# Designing a minibinder for an AcrR family regulator

The target is an AcrR family transcriptional regulator from Paraburkholderia.

Target sequence: MKHGKHGLIAQAAHRLFQQQGFTATKMAQIASAAGMTAANLYVYFDSKLAILYEVYRSLARHSRRRRELRQCALIEALARRHRRAVPSRAFLNEMEVAVGSVRHAPA

Starting binder: MSEEVSEEEFESLKRIFREALEAARKQMEAMGVSPDEIERLIGLDFLIADYDEDNEEEVIENLKKFAKKFPEEAEFVKELLEIIKKLKEE

In silico complex, binder last:
Amino acid sequence: MKHGKHGLIAQAAHRLFQQQGFTATKMAQIASAAGMTAANLYVYFDSKLAILYEVYRSLARHSRRRRELRQCALIEALARRHRRAVPSRAFLNEMEVAVGSVRHAPA
Amino acid sequence: MSEEVSEEEFESLKRIFREALEAARKQMEAMGVSPDEIERLIGLDFLIADYDEDNEEEVIENLKKFAKKFPEEAEFVKELLEIIKKLKEE
């Protein structure tokens, strides 16, 4: 199954999150694991949290258990809301500061 | 050919998600974002992170309380409640 660049990035990030946790994982590590530069990664995602939502979207396509499907459907709704509302100054500023980057900063 | 997520892998992802939300909360606090604004921005995410069929009634109650506290979010809360309701009918 093909997920394009978003899916490849999500898979790399998911593995790192499992291995070392969300907090310890850096955007540069995700970019390296996905075979791209940090600057290029920021073209696709503004933050680790945005990538995590894409991990959930990918899981929704591959899960068949009712419990998991319900959770994934709710998470997907959250992801759509964040994409519509993510340009809000507070949320974007928080994520940019948290990962040590300025909006669209190359690494 | 089917690529199924294991129950263990899914539970691990839920823990990762909660860790991510806590990290976001701490960073917003460090930036001086008010507690109410933090709750408005990611409070629903925390509720959904804990969502399980075993605690569904509690989550529904908290979603309704959230919509009362943040009326500008009421339409989105309605969307979440409809997702829960629709899947129950199956």

Every structure and binding effect described here is computed, and none is measured.

## Candidate 1

What happens when the starting binder takes the swaps M31K, L80Q and I83L?

Predicted binding is weaker, so the starting design remains the incumbent. K31 trades contact with target N93 for a salt bridge to E94. On binder helix 4, however, Q80 only grazes target L74, and L83 loses target A73. Poorer hydrophobic packing may outweigh the new charge pair.

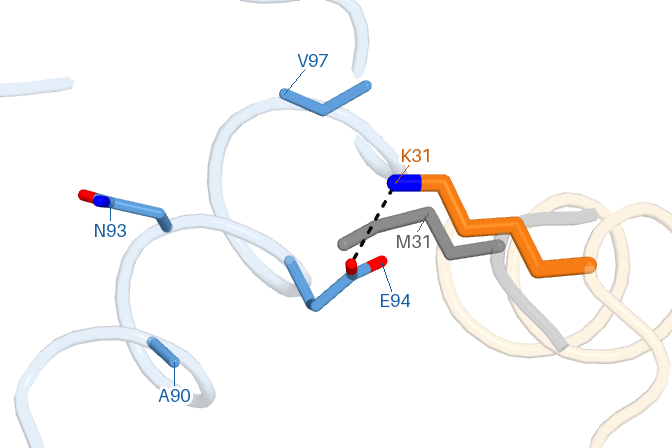
M31K beside target N93 and E94, with the old side chain gray, the new one orange and target residues blue. Only one of the repeated predictions is pictured each time, with dashes for its possible hydrogen bonds; some don't hold up in repeat predictions, and the text doesn't count them.

## Candidate 2

How does the binder fare with E19Y and D52N?

The calculation strongly disfavors the pair. On helix 1, E19 hydrogen-bonds to target T23 and the backbone of F22 and T23, whereas tyrosine finds no lasting partner. Loop residue D52 only brushes target R67 to begin with, so the lost glutamate network is the likelier cause.

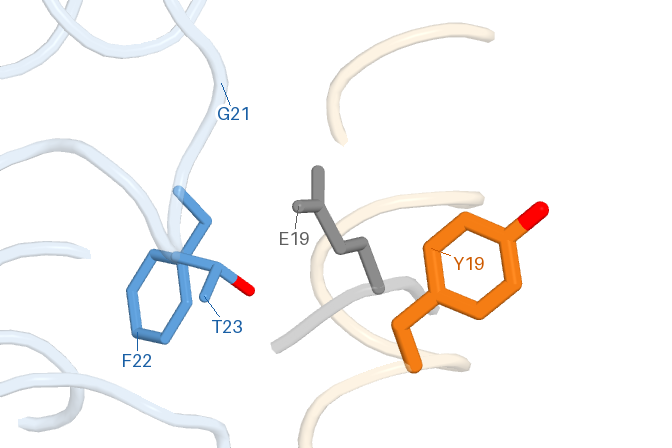
E19Y with target G21, F22 and T23.

## Candidate 3

What do E7S, K14L and I16L, all on helix 1, do together?

They are expected to reduce affinity. S7 gives up the salt bridge to target R67. L16 keeps target F17 and reaches G21 but leaves Q18, F22 and L52, suggesting that side-chain shape matters here. The contacts L14 makes with target Y56 and Q71 apparently do not compensate.

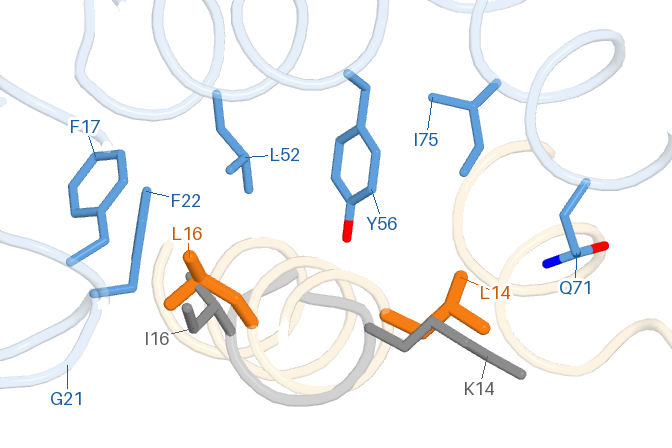
I16L and K14L among target F17, G21, F22, L52, Y56 and Q71.

## Candidate 4

Where do Q27R, F76D and I83L leave the design?

Predicted binding is about the same, and the incumbent stays. On helix 4, D76 exchanges the ring's contacts with target A77 and L78 for salt bridges to R81 and R84. R27 shifts from target E94 to E96, L83 keeps the same partners, and binder L80 loses target L74. Gains in charge pairing may offset losses in packing.

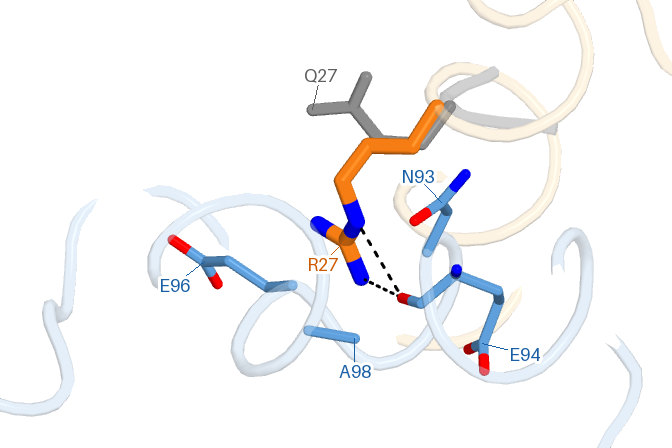
Q27R near target N93, E94 and E96.

## Candidate 5

What is the effect of E4Y, F10H and L80I?

Predicted binding is much weaker. F10 on helix 1 lies against target L59, E68, Q71 and C72, but the smaller, more polar histidine retains only E68 and Q71. Y4 loses target R64, while I80 still meets target L74. Polarity at position 10 may be costly, though no swap is tested alone.

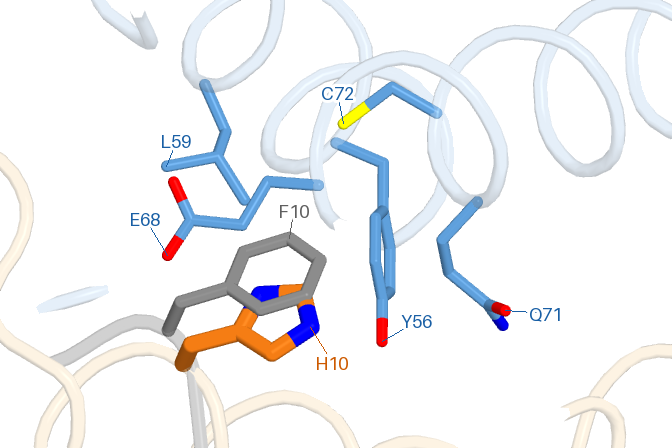
F10H with target L59, E68, Q71 and C72.

## Candidate 6

How do K14R, M31N and L87M compare with the incumbent?

Expected affinity is essentially unchanged, and the swaps are not kept. M87 on helix 4 adds contact with target L69 and a backbone hydrogen bond with R70. R14 meets target Q71 but brings positive charge near R67, and N31 loses target N93. These effects plausibly cancel.

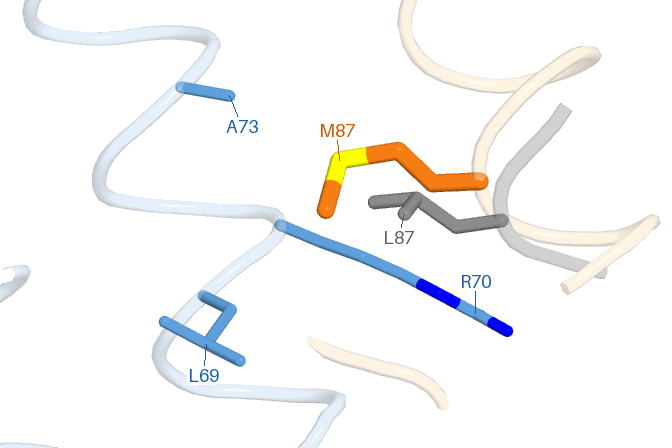
L87M beside target L69, R70 and A73.

## Candidate 7

What follows from Q27M, E73R and I84L?

This set is disfavored by the calculation. Reversing the charge at position 73 on helix 4 removes a salt bridge to target R81, which also loses its backbone hydrogen bonds with binder R40 and L41. That seems more consequential than M27 moving from target E94 to M95, or L84 taking over the contact with target L74.

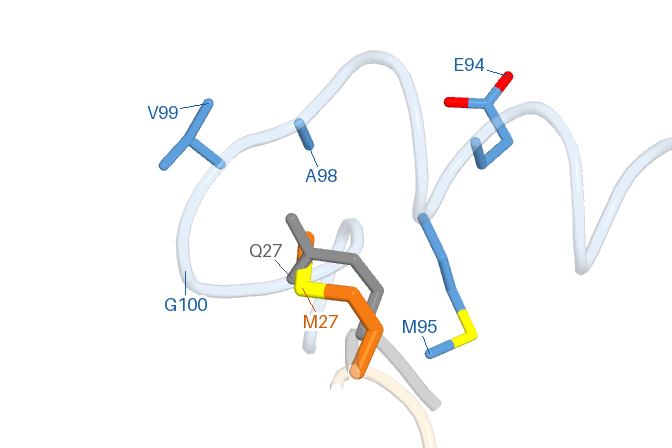
Q27M near target E94, M95 and A98.

## Candidate 8

How does the design respond to A20L and L87Y?

Predicted binding is stronger, and this candidate becomes the incumbent. L20 on helix 1 keeps target F22 and extends to L49. On helix 4, where leucine meets only target R70, Y87 spreads across L69, R70 and A73 and makes a backbone hydrogen bond with R66. Both larger side chains probably bury more surface, so either could be responsible.

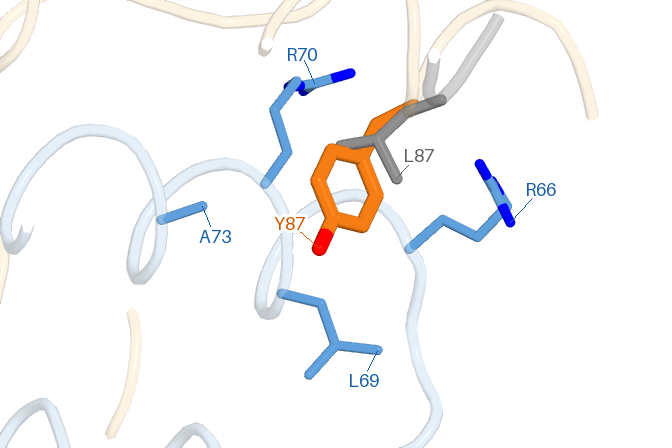
L87Y with target R66, L69, R70 and A73.

## Candidate 9

What do L13Y, E53Y and E90S do to this new incumbent?

They are expected to reduce affinity. Y13 on helix 1 adds target L52 and a hydrogen bond to H14, but binder E19 loses its hold on target F22 and the T23 backbone. In the loop, Y53 touches target R67 without the former salt bridge, while position 90 stays unengaged. The lost polar interactions may outweigh what the bulkier ring at 13 gains.

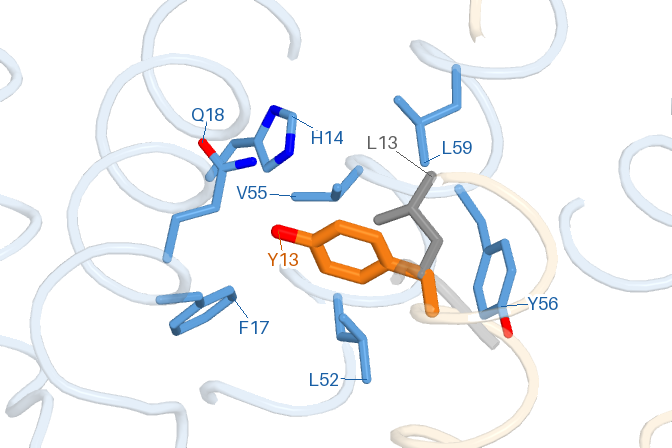
L13Y among target H14, L52, V55, Y56 and L59.

## Candidate 10

What comes of S6R, S12E and M28Q on helix 1?

Predicted binding weakens. E12 loses the serine's hydrogen bond to target H14 and most of its contact with Q18, a possible cause. R6 remains at the fringe of target E68, and Q28 still meets target F91. Farther away, binder Y87 slips off target A73.

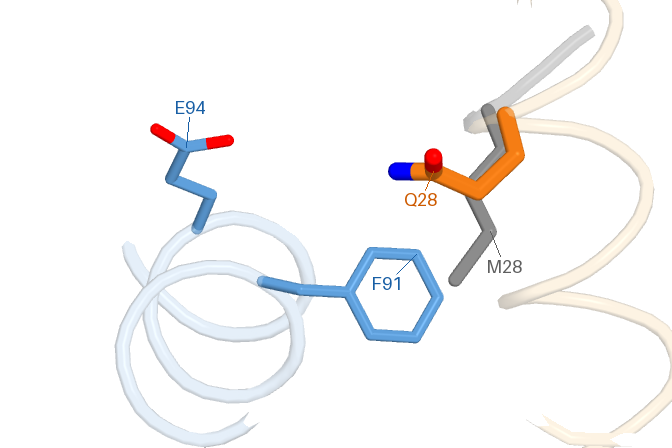
M28Q beside target F91 and E94.

## Candidate 11

How does the calculation treat F17L, E79V and Y87E?

It disfavors them heavily. E87 forms a salt bridge with target R70 but surrenders the tyrosine's contacts with R66, L69 and A73. V79 cannot maintain salt bridges to target R80 and R84, and L17 moves from target I75 and L78 to Y56. The new charge pair seems a poor exchange for these losses.

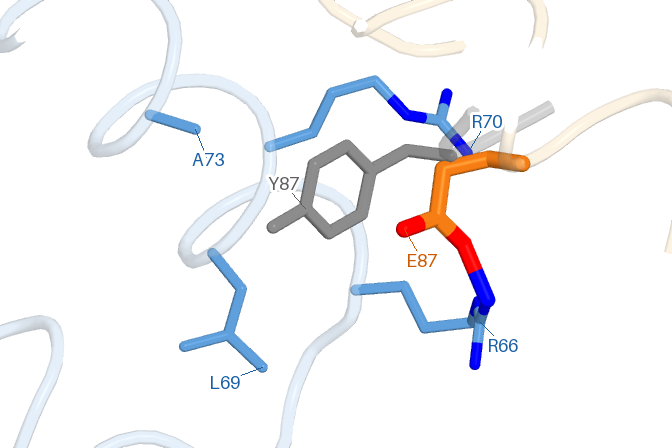
Y87E with target R66, L69, R70 and A73.

## Candidate 12

What results from combining S6E, L13Q and F76S?

A large drop in affinity is expected. Q13 hydrogen-bonds to target H14 but loses V55, and E6 sits near the like-charged target E68. S76 gives up the ring's packing against target A77, L78 and R81 without the salt bridges aspartate offers in candidate 4. Binder E19 also loses its bonds to target T23, so several changes could contribute.

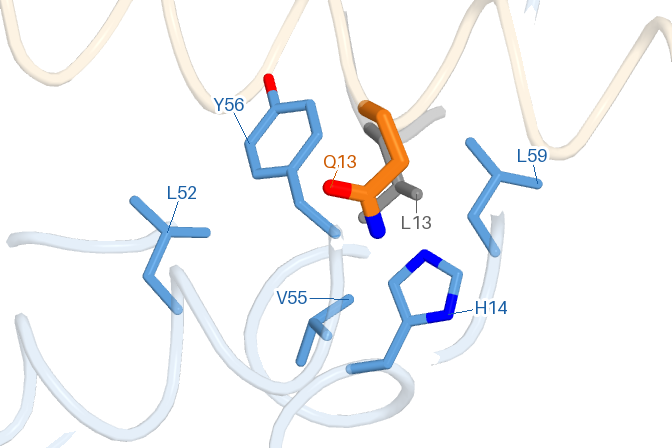
L13Q among target H14, V55, Y56 and L59.

## Candidate 13

How do E37D, D45G and E73Y affect the complex?

Predicted binding is far weaker. D45 on helix 2 touches target L78, pairs with R81 and hydrogen-bonds to H82. Glycine has no side chain for these roles and may also loosen the helix. Y73 meets target R81 without a salt bridge, and position 37 remains off the interface. The loss of acidic partners for that arginine is a likely factor.

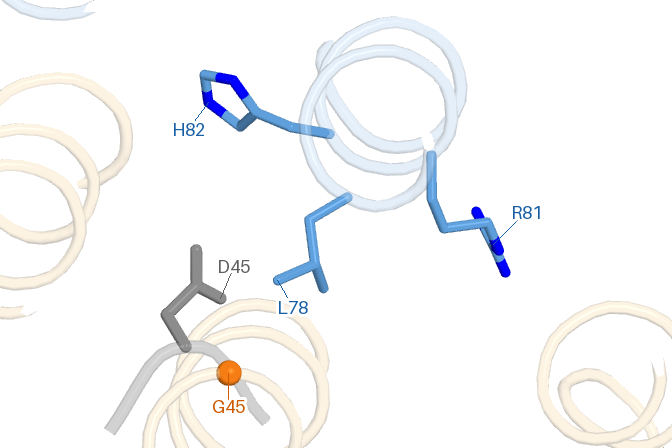
D45G beside target L78, R81 and H82.

## Candidate 14

What happens with M28L and E90N?

The calculation shows no clear preference, so the incumbent stands. L28 on helix 1 lets go of target F91, position 90 has no stable partner either way, and binder V5 picks up target H62. The methionine's contact appears dispensable.

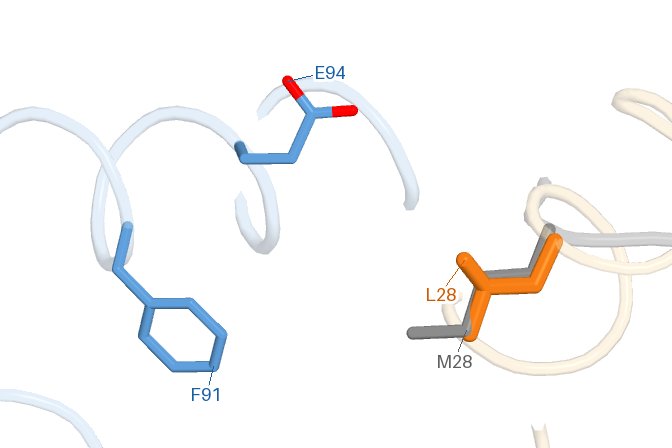
M28L near target F91 and E94.

## Candidate 15

Where do I16Y, L44F and Y87L take the design?

They are expected to reduce affinity sharply. Y16 keeps target F22 but loses F17 and L52, perhaps because its ring fits poorly there. Returning to leucine at 87 forfeits target L69 and A73. F44 on helix 2 settles against target R81, but that arginine's salt bridge with binder D45 disappears.

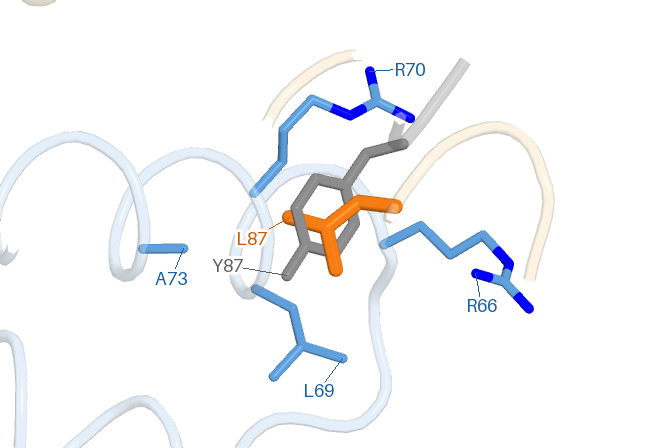
Y87L with target R66, L69, R70 and A73.

## Candidate 16

What is the outcome of F10L, F17Y and L20A on helix 1?

The calculation favors them, and all three pass into a new incumbent. Y17 keeps target I75 and trades L78 for L52 and Y53, a plausible source of the gain. L10 preserves contact with target R67, E68 and Q71, and binder D52 gains a salt bridge to R67. A20 gives up target L49, suggesting that the leucine from candidate 8 is not essential.

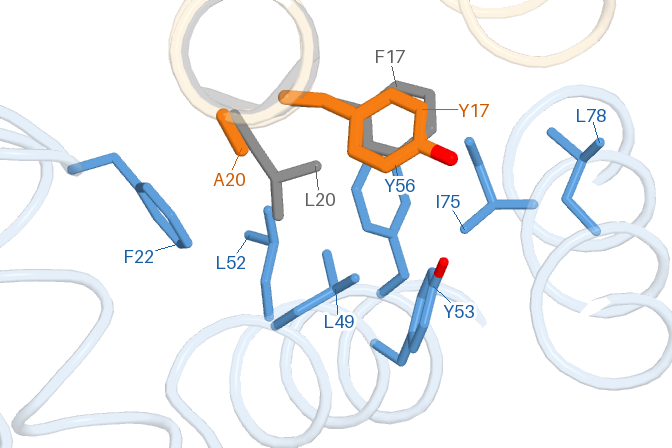
F17Y and L20A among target F22, L49, L52, Y53 and I75.

## Candidate 17

How does that incumbent fare with L21V, L47M and F76D?

The swaps are expected to enhance affinity and are kept. D76 leaves target A77 and L78 to form salt bridges with R81 and R84. Positions 21 and 47 make no lasting target contact, yet binder Y17 gains target L78 and a hydrogen bond to Y53, possibly through repacking within the binder. Since F76D also appears in the neutral candidate 4, any benefit from it may depend on the surrounding sequence.

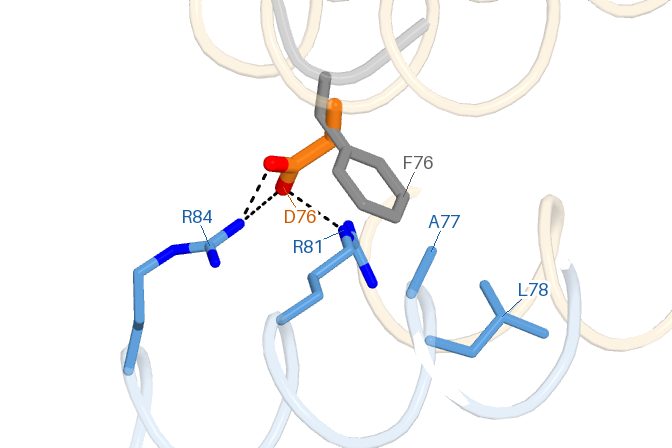
F76D beside target A77, L78, R81 and R84.

## The resulting design

Candidate 17 is the best overall, with a confidently modelled interface and much stronger predicted binding than the start. It carries F10L, F17Y, L21V, L47M, F76D and L87Y, with position 20 back at alanine.

Final binder: MSEEVSEEELESLKRIYREAVEAARKQMEAMGVSPDEIERLIGLDFMIADYDEDNEEEVIENLKKFAKKFPEEAEDVKELLEIIKKYKEE

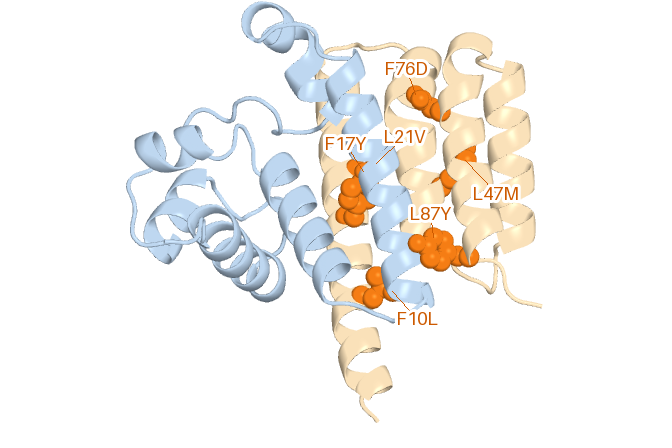
The whole final complex, with the target pale blue, the binder pale orange and side chains that differ from the start as orange spheres.

## What this target wants from a binder

Because the swaps come in groups, preferences at single positions are inferences.

On binder helix 1, the predictions favor well-fitted hydrophobic side chains: leucine or phenylalanine at 10, leucine at 13 against target V55 and Y56, and isoleucine at 16 against target F17, F22 and L52. Tyrosine at 17 combines packing with a hydrogen bond to target Y53, while glutamate at 19 holds the target's F22–T23 loop.

On helix 4, they favor nonpolar residues at 80, 83 and 84 around target L74, supported by I48 from helix 2, and tyrosine at 87 across target L69 and R70.

Opposite the target's basic residues, they favor acids. Binder E7, D52 and E53 serve the target's R67–R70 stretch, binder E73, D76 and E79 serve its R80, R81 and R84 cluster, and binder D45 bonds to target H82.

The disfavored candidates suggest what to avoid in the binder: polar replacements at 10, 13 or 80, a different shape at 16, leucine or glutamate in place of Y87, a residue at 76 that offers neither packing nor charge, and removal of the acids at 7, 19, 45, 53, 73 or 79.